# A minibinder on the surface of RacD2

The surface we are looking at on RacD2 is made of several helices and the loops beside them. It offers a hydrophobic patch bordered by charged and polar groups, and our 81-residue minibinder covers it mainly with its first and eighth strands. Every structure and binding outcome here comes from computation, with nothing measured.

Here is the target: MKTIGLIGGMSWESTLNYYRAINEGVKNALGGLHSAKIVLYSVDFEPIEKLQQAGDWDGTARILSEAAKNVESAGADFLLICTNTMHKVAPEIQGAIQIPLLHIADATAETLAGEQIKTVGLLGTSFTMEQDFYRGRLRDTHGLNVLVPNDNDRKIVHDTIYQELCLGKIRSDSKAAFLRIIGSLADQGAEAVILGCTEIGMLVNQSDTRVRLFDTTTVHAEKAVEYATGKPMP

And here is the starting binder: KKYRDSYFHRSDDGQLFQLLVTFFDDGKAKIVNVRAENGEPVEILEQGEDSAIVRYKDSEYTIRYEVKSSRYLRKLEITKN

Structure prediction before any mutation:
Amino acid sequence: MKTIGLIGGMSWESTLNYYRAINEGVKNALGGLHSAKIVLYSVDFEPIEKLQQAGDWDGTARILSEAAKNVESAGADFLLICTNTMHKVAPEIQGAIQIPLLHIADATAETLAGEQIKTVGLLGTSFTMEQDFYRGRLRDTHGLNVLVPNDNDRKIVHDTIYQELCLGKIRSDSKAAFLRIIGSLADQGAEAVILGCTEIGMLVNQSDTRVRLFDTTTVHAEKAVEYATGKPMP
Amino acid sequence: KKYRDSYFHRSDDGQLFQLLVTFFDDGKAKIVNVRAENGEPVEILEQGEDSAIVRYKDSEYTIRYEVKSSRYLRKLEITKN
């Protein structure tokens, strides 16, 4: 079993989801008392969040590259970044280390290919839905047809995440809006919808819709387990 | 300034490859390391401008791609020869 390297703390709550999903995945794959071999470097989120707000991506890359070097030195065989947004600086982080970085977009693309899905909707923050590090990589590197909502609906999704879900507020009108948007993506040909932000799962889940939903954290963790154990997930 | 990216990508016969790629300021890229799913090294037989040929066990594979703005690979395909 390979040792999984994690850069977490962005947020620590999101990192708990990775830690749980990875360990549960290893136990399911190997049985008994099996658990994952993990090296976790949990950064302080405050400096990272301030650099993000300032648009200082080089500053975030310096901090995360140092974390990645520590994870590699501790014996990790490959690395995950436990947040979608920071894959924006994944090339800089990869340049600091020799072990491979399992990019969340590559994990997503492999999962969708295994389900024979070629057209997929994408919900998340504006960073996730509009920028090349995730949407562009799925489309351009992996040949997926990636649909995002129209301008008005993208703003609804983005604002709901920041103004409601990140504050722990669950509103029935926001849920109805998300379900309408998911249905609209399906009407445009989306065979599934990617939930590119963990908080969306607080608002909508698979039982609310007939449209197949993929949570990016779950997908990323499952591929890490497959790579670490050499066993496909069921 | 040079930088690296890595790609996890399956060939058309289902073999997972890990590609380590260096991007150069002139807009070119070079695949500098290839590994199989088990981490086993994969031999690079040829490195072209927009392709590479590799050997894993008794099979050859062609890796094809385009480079966008010296940032990442586009249209990444791996086919068994």
């Amino acid at each position: 079993m390979k040792t999984i390297g994690l850069i977490g703390g962005m947020s620590w709550e999101s990192t708990l989801n990775y830690y749980r999903a990875i360990n549960e995945g290893v136990k399911n794959a190997l049985g008994g008392l099996h658990s994952a071999k993990i090296v976790l470097y949990s950064v302080d989120f405050e400096p990272i969040e301030k650099l993000q707000q300032a648009g200082d991506w080089d500053g975030t890359a310096r901090i995360l590259s140092e974390a990645a070097k520590n994870v590699e030195s501790a014996g990790a065989d490959f690395l995950l970044i436990c947040t979608n947004t920071m894959h924006k600086v994944a090339p800089e982080i990869q340049g600091a280390i020799q072990i491979p970085l399992l990019h969340i977009a590559d994990a997503t693309a492999e999962t969708l290919a295994g389900e024979q899905i070629k057209t997929v909707g994408l919900l998340g923050t504006s960073f996730t839905m509009e920028q090349d590090f995730y949407r562009g990589r799925l489309r351009d590197t992996h040949g997926l047809n990636v649909l995002v909502p129209n301008d008005n609906d993208r703003k609804i999704v983005h604002d709901t995440i920041y103004q409601e879900l990140c504050l722990g507020k669950i509103r029935s009108d926001s849920k109805a809006a998300f379900l309408r948007i998911i249905g609209s993506l399906a009407d445009q040909g989306a065979e599934a919808v990617i939930l590119g932000c963990t908080e969306i799962g607080m608002l909508v889940n698979q039982s609310d819709t007939r449209v197949r939903l993929f949570d990016t954290t779950t997908v990323h963790a499952e591929k890490a387990v497959e790579y670490a154990t050499g066993k496909p997930m069921p | 300034k040079k930088y690296r990216d890595s790609y996890f990508h399956r060939s058309d016969d289902g073999q997972l490859f890990q590609l380590l790629v260096t991007f150069f300021d002139d807009g070119k890229a070079k695949i500098v390391n290839v590994r199989a799913e088990n981490g086993e090294p994969v031999e690079i037989l040829e490195q072209g401008e927009d392709s590479a040929i590799v050997r894993y066990k008794d099979s050859e594979y062609t890796i094809r791609y385009e480079v966008k703005s010296s940032r990442y690979l586009r249209k990444l395909e791996i086919t068994k020869n």

Each variant is built on the best design so far, the current lead, and compared with it. Substitutions are always in the binder.

## The first two strands and nearby loops

We begin with D5->E + E37->D + L76->I, and predicted affinity goes down. In the starting binder, D5 forms a salt bridge with target R137, E37 grazes target Y227, and L76 holds target T141 through both backbone and side chain. The substitutions look conservative, yet the variant cannot be placed reliably, so we cannot say which matters.

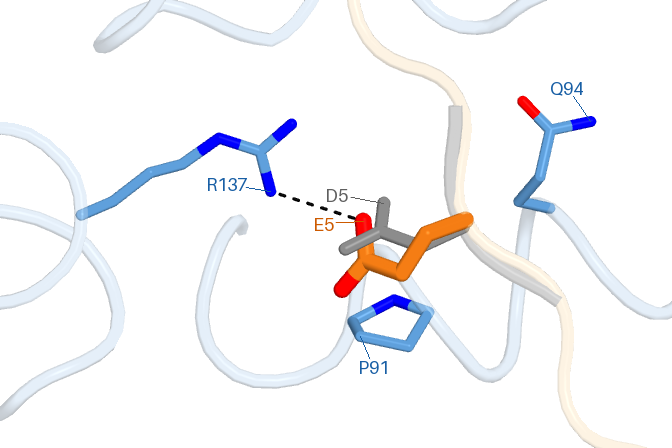
D5->E beside target P91, Q94 and R137, with the old side chain gray, the new one orange and target residues blue. Each close-up shows one of several predicted models, with close polar atoms joined by dashes; the description keeps to bonds found in a majority of the models.

In terms of binding, Q18->I is a predicted improvement over the current lead. On the second strand, glutamine only brushes target P100, whereas isoleucine settles against both P100 and Y227. A branched hydrocarbon plausibly suits those two rings better than a polar amide does. Binder R71 also gains a salt bridge to target E92. We carry I18 forward.

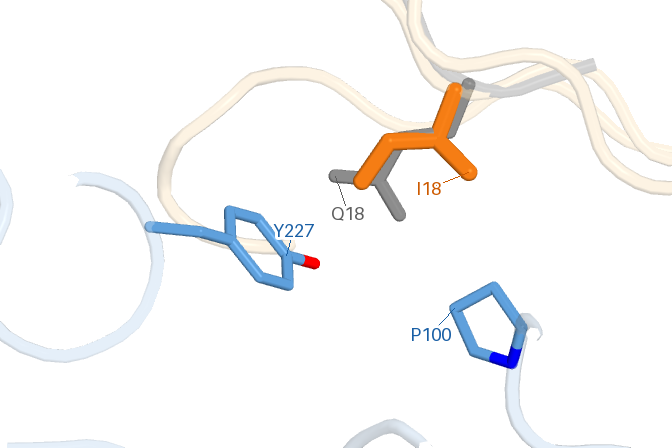
Q18->I with target P100 and Y227.

Adding G39->W + R71->I + K75->S should leave predicted binding about the same. The loop tryptophan reaches target K2, F78 and P100 and hydrogen-bonds to the Y227 backbone, while S75 keeps the backbone bond to target D140. But I71 gives up the salt bridge, binder I18 leaves Y227, and binder L76 loses its backbone bond. Gains and losses may cancel, and the lead stands.

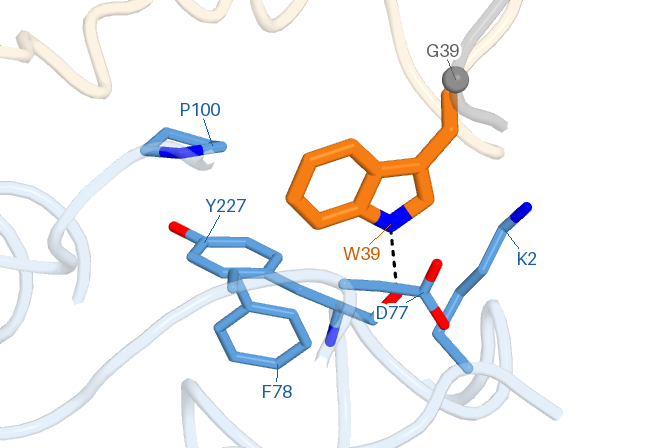
G39->W among target K2, F78, P100 and Y227.

In silico, the affinity of Y7->Q + K68->L falls far below the current lead's. Binder Y7 normally lies against target R137 and T141, and K68 pairs with target D140, though near the like charge of R139. An aromatic face and a positive charge go together here, and no dependable complex emerges to tell their effects apart.

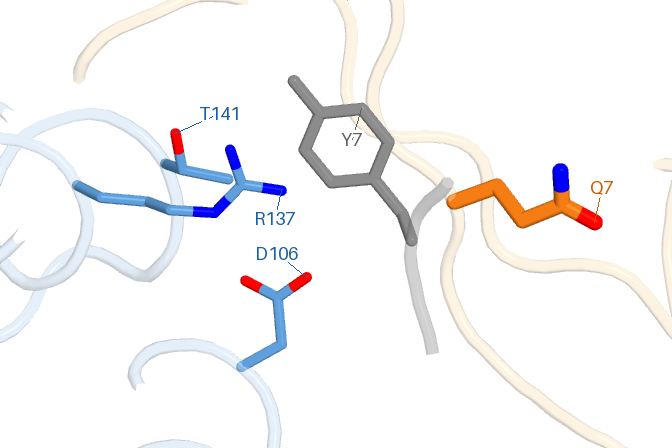
Y7->Q with target D106, R137 and T141.

D5->M + R10->K + L76->N is one to drop, as it is predicted to bind worse. Methionine trades the salt bridge for nonpolar contact with target A90, P91 and R137, and lysine preserves the pairing with target E110. Asparagine hardly reaches target T141 and loses leucine's backbone bond. That loosened loop is a possible cause, but it is not isolated.

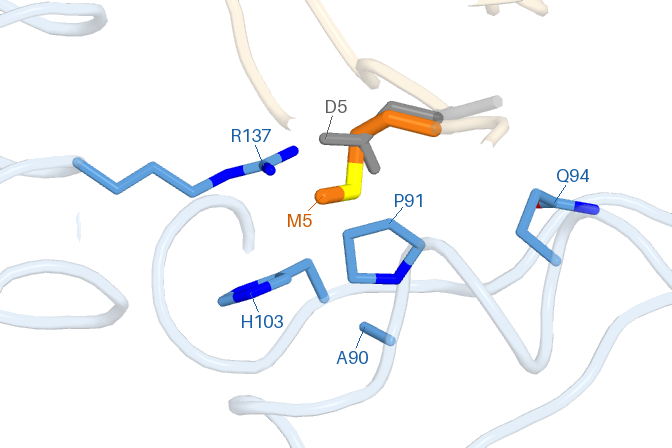
D5->M with target A90, P91 and R137.

With E37->D introduced alone, predicted affinity holds steady. The shorter loop residue loses a backbone hydrogen bond to target K2, and binder R71 lets go of target E92. Neither contact seems essential, and suspicion in our first variant shifts toward positions 5 and 76. We keep the lead.

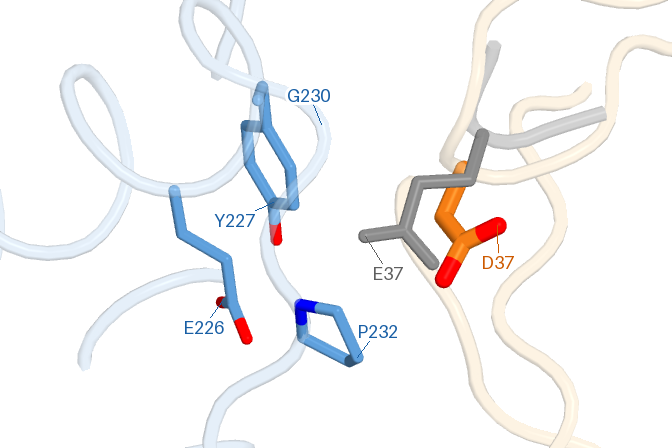
E37->D near target E226, Y227 and G230.

Predicted affinity for S6->I + I18->W + N38->D goes down sharply. Binder S6 hydrogen-bonds to target Q94, which an isoleucine side chain cannot do, and tryptophan brings much more bulk to the spot by target P100 and Y227. Binder N38 only skims target K2. Lost hydrogen bonding or crowding could be responsible, but there is no trustworthy pose to check.

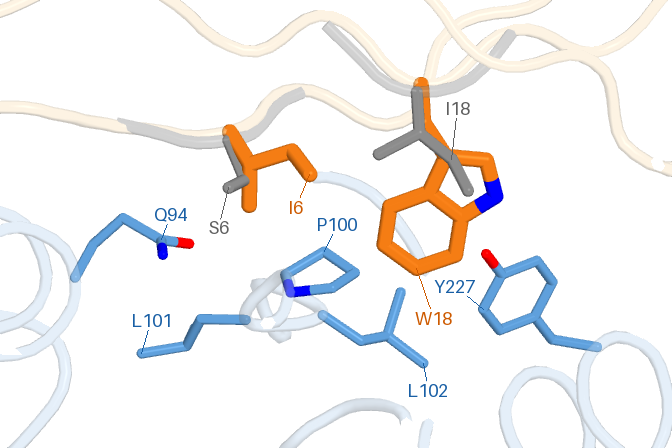
S6->I and I18->W with target Q94, P100 and Y227.

## The D140 rim and the hydrophobic patch

For binding, R74->K is predicted to be neither a gain nor a loss. On the eighth strand, either long, positive side chain rests against target D140, so arginine's guanidinium group appears unnecessary. The lead is unchanged.

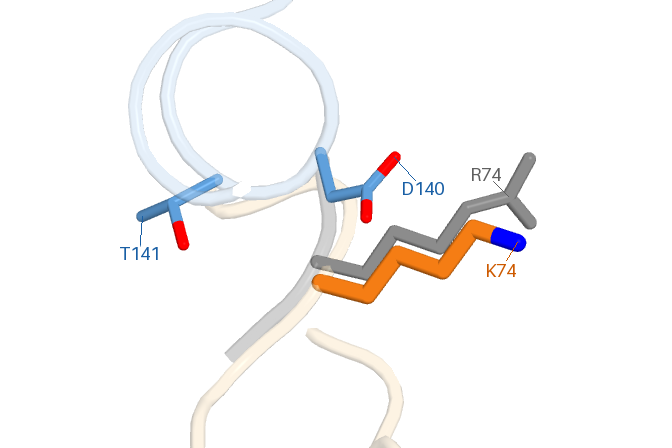
R74->K beside target D140 and T141.

Adding R4->Q + F8->L + R35->D is expected to make binding much weaker. In the lead, binder R4 lies along target Q94 and G95, and F8 covers target P100, L102 and Y227. Binder R35 sits at the fringe near target D77, which might repel an aspartate. The variant finds no convincing placement, so all three substitutions remain suspects.

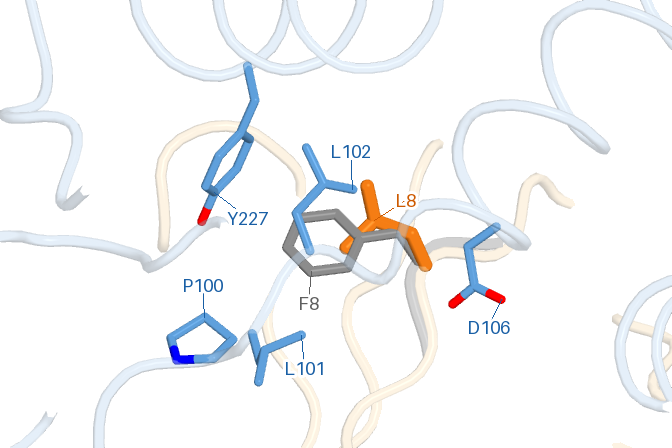
F8->L, with the variant laid onto the earlier design's pose, among target P100, L102, D106 and Y227.

In silico, F8->L + R35->L + L76->F shows a steep decline in affinity. This time we have a pose to read. Leucine 8 keeps target L102 and the backbone bond to D106, but loses P100 and Y227. Leucine 35 meets P100, and F76 touches target T141 without the backbone bond. Both F8->L variants fare badly, suggesting that leucine is too small to span this patch, although it never appears alone.

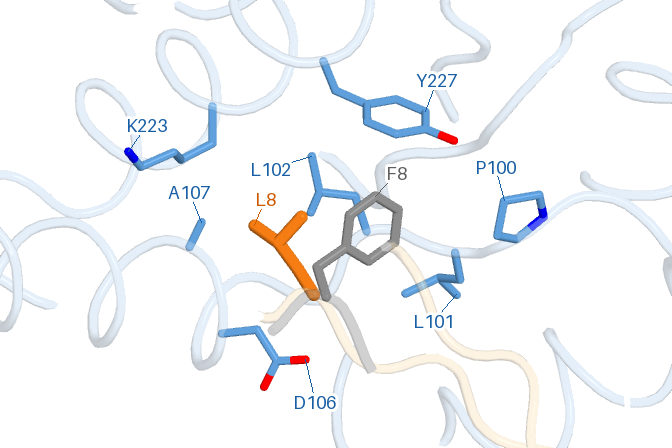
F8->L with target P100, L102, D106 and Y227.

## The Y227 and H142 flanks

E37->N brings no predicted gain and no loss. Asparagine gives up the backbone bond to target K2 and only lightly contacts K2, E226, Y227 and G230. As with aspartate, this edge position seems to tolerate a small polar residue. We stay with the lead.

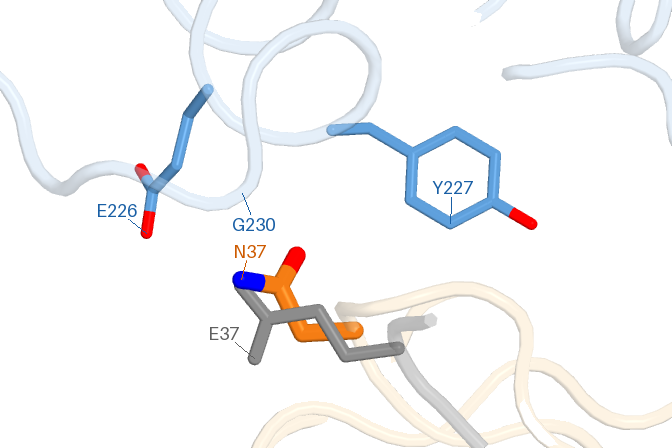
E37->N near target E226, Y227 and G230.

With H9->F + R74->K introduced, predicted affinity rises. On the first strand, histidine makes only glancing contact with target H142, while phenylalanine sits firmly against it. Lysine 74 still rests on target D140. Because R74->K alone was neutral on this same lead, the gain most likely comes from F9 and its larger, nonpolar ring. Both substitutions go forward.

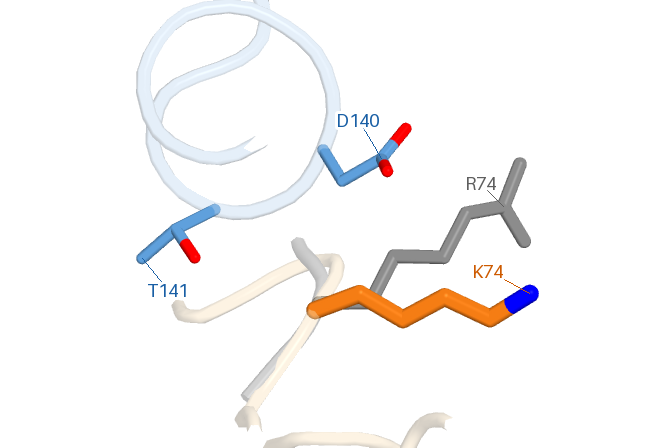
R74->K with target D140 and T141.

Predicted affinity for D5->A + I18->Y + E37->F drops a long way. Alanine loses the salt bridge to target R137 and puts little in its place. Tyrosine 18 keeps target P100 but not Y227, which F37 now contacts along with E226 and G230. Binder F8 also comes off P100, and binder L76 loses its backbone bond. The new rings may be disturbing an interface that already fits.

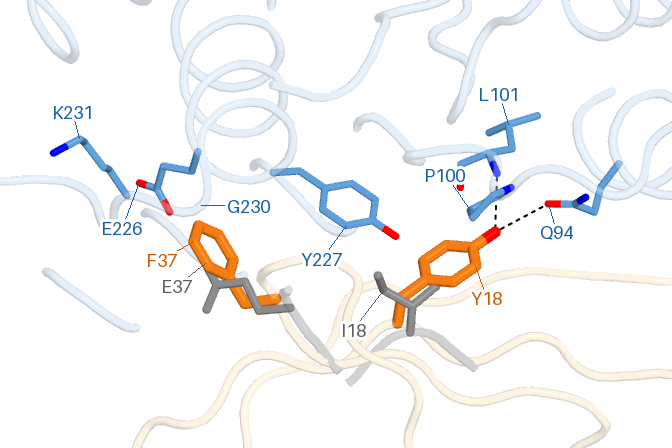
E37->F and I18->Y with target P100, E226, Y227 and G230.

In terms of binding, F8->I + F9->S is a large predicted step backward. It removes both the ring covering the hydrophobic patch and the ring against target H142. No reliable pose results, but the outcome agrees with the idea that this stretch of strand needs broad nonpolar side chains.

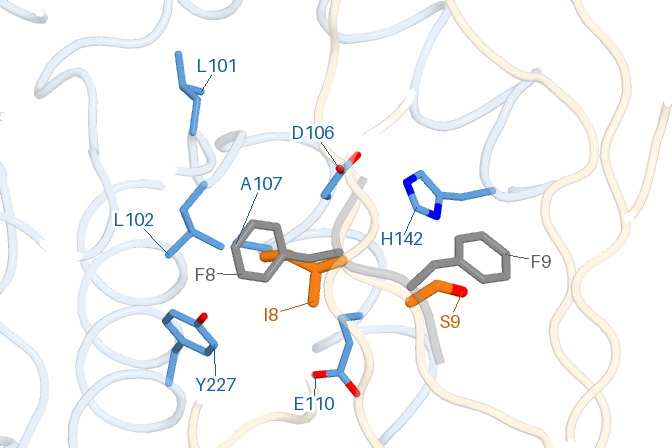
F8->I and F9->S with target L102, D106, H142 and Y227.

## The helix around P91 and Q94

Adding D5->E + L20->S + N38->W should, by prediction, weaken binding. Glutamate keeps the salt bridge to target R137 and reaches P91, while tryptophan finds target T229 and G230 and takes over the backbone bond to K2. But serine 20 loses leucine's contact with target Q94, and binder R4 stops leaning on it too. Uncovering Q94 may cost more than the new peripheral contacts return.

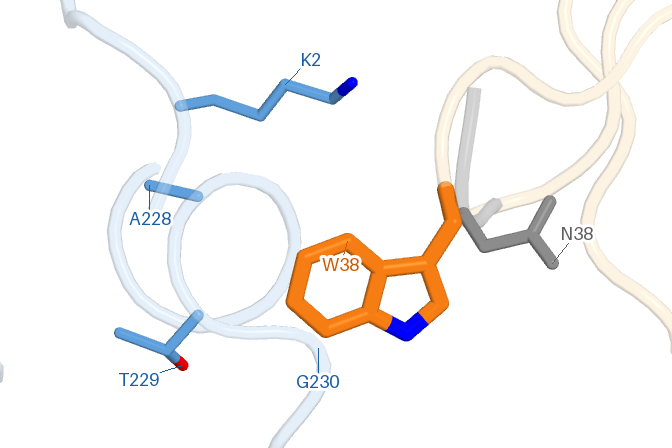
N38->W with target K2, T229 and G230.

In silico, affinity improves with D5->N + F23->Q + I31->V. Asparagine gives up the R137 salt bridge and rests against target P91. Binder R71 also meets P91 and hydrogen-bonds to the backbone of target K88. Positions 23 and 31 make no lasting target contact before or after, though they could act through the fold. Contacts do not fully explain the gain, since M5 and E5 also reached P91 in variants that fared worse. All three substitutions join the lead.

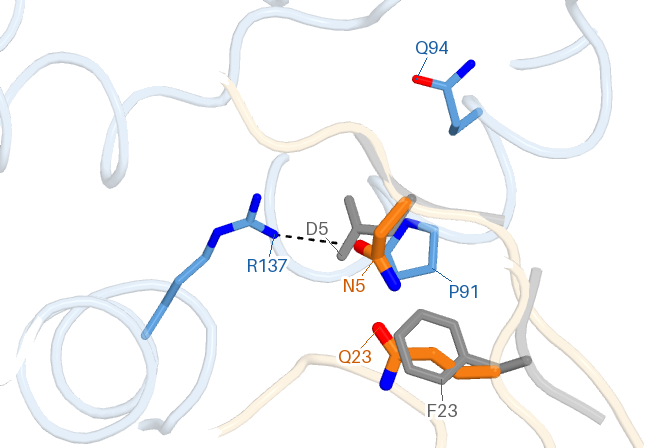
D5->N and F23->Q, with target P91, Q94 and R137.

N5->D + I18->R + Y72->L is a variant to drop, predicted to bind far worse. Aspartate restores the R137 salt bridge, but binder Y3 comes away from target P91 and E92. Arginine 18 puts a charge beside target P100 and loses Y227. Leucine 72 still touches target G136 and D140, but lacks tyrosine's hydrogen bond to D140 and its reach to D132. Any of the three could contribute.

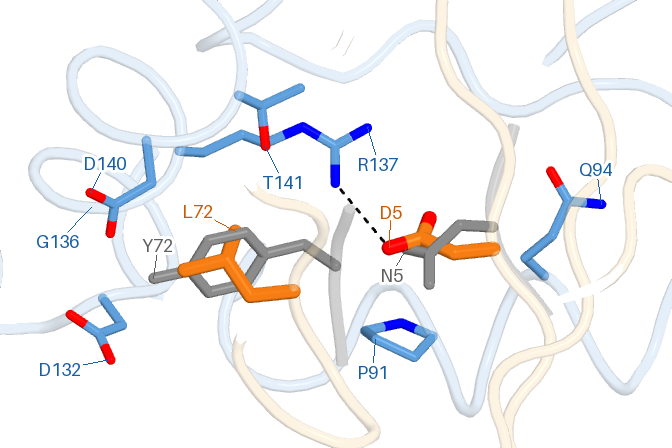
Y72->L and N5->D with target P91, D132, R137 and D140.

## What this surface asks of a binder

The best design carries D5->N + H9->F + Q18->I + F23->Q + I31->V + R74->K. It is predicted to bind far better than the start, with a confidently modelled interface.

Its sequence is: KKYRNSYFFRSDDGQLFILLVTQFDDGKAKVVNVRAENGEPVEILEQGEDSAIVRYKDSEYTIRYEVKSSRYLKKLEITKN

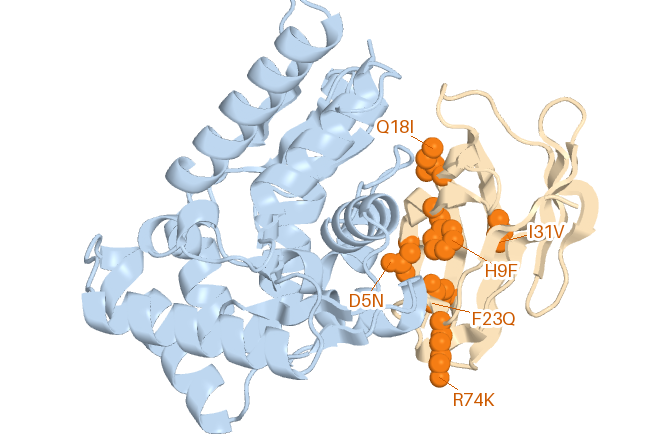
The whole final complex, with the target pale blue, the binder pale orange and side chains that differ from the start as orange spheres.

The predictions favor a nonpolar center, with binder F8 and I18 sharing target P100 and Y227, and F9 against target H142. The evidence is cleanest for I18 and F9, since most other substitutions came in groups.

Around that center, the favored design keeps a small hydroxyl at binder position 6 for target Q94, an aromatic at 7 for R137 and T141, and a positive charge at 10 for E110. Target D140 is met by binder K68, the hydroxyl of Y72 and the backbone of K75, while L76 holds target T141. Neutral asparagine serves at binder position 5, so a salt bridge there appears optional. Position 74 accepts arginine or lysine, and 37 accepts glutamate, aspartate or asparagine.

The predictions argue against shrinking the aromatics at 7, 8, 9 or 72, putting a large ring or a charge at 18, and replacing the leucines at 20 or 76. Extra aromatic bulk in the loop from 37 to 39 adds contacts, but no variant carrying it is predicted to bind better.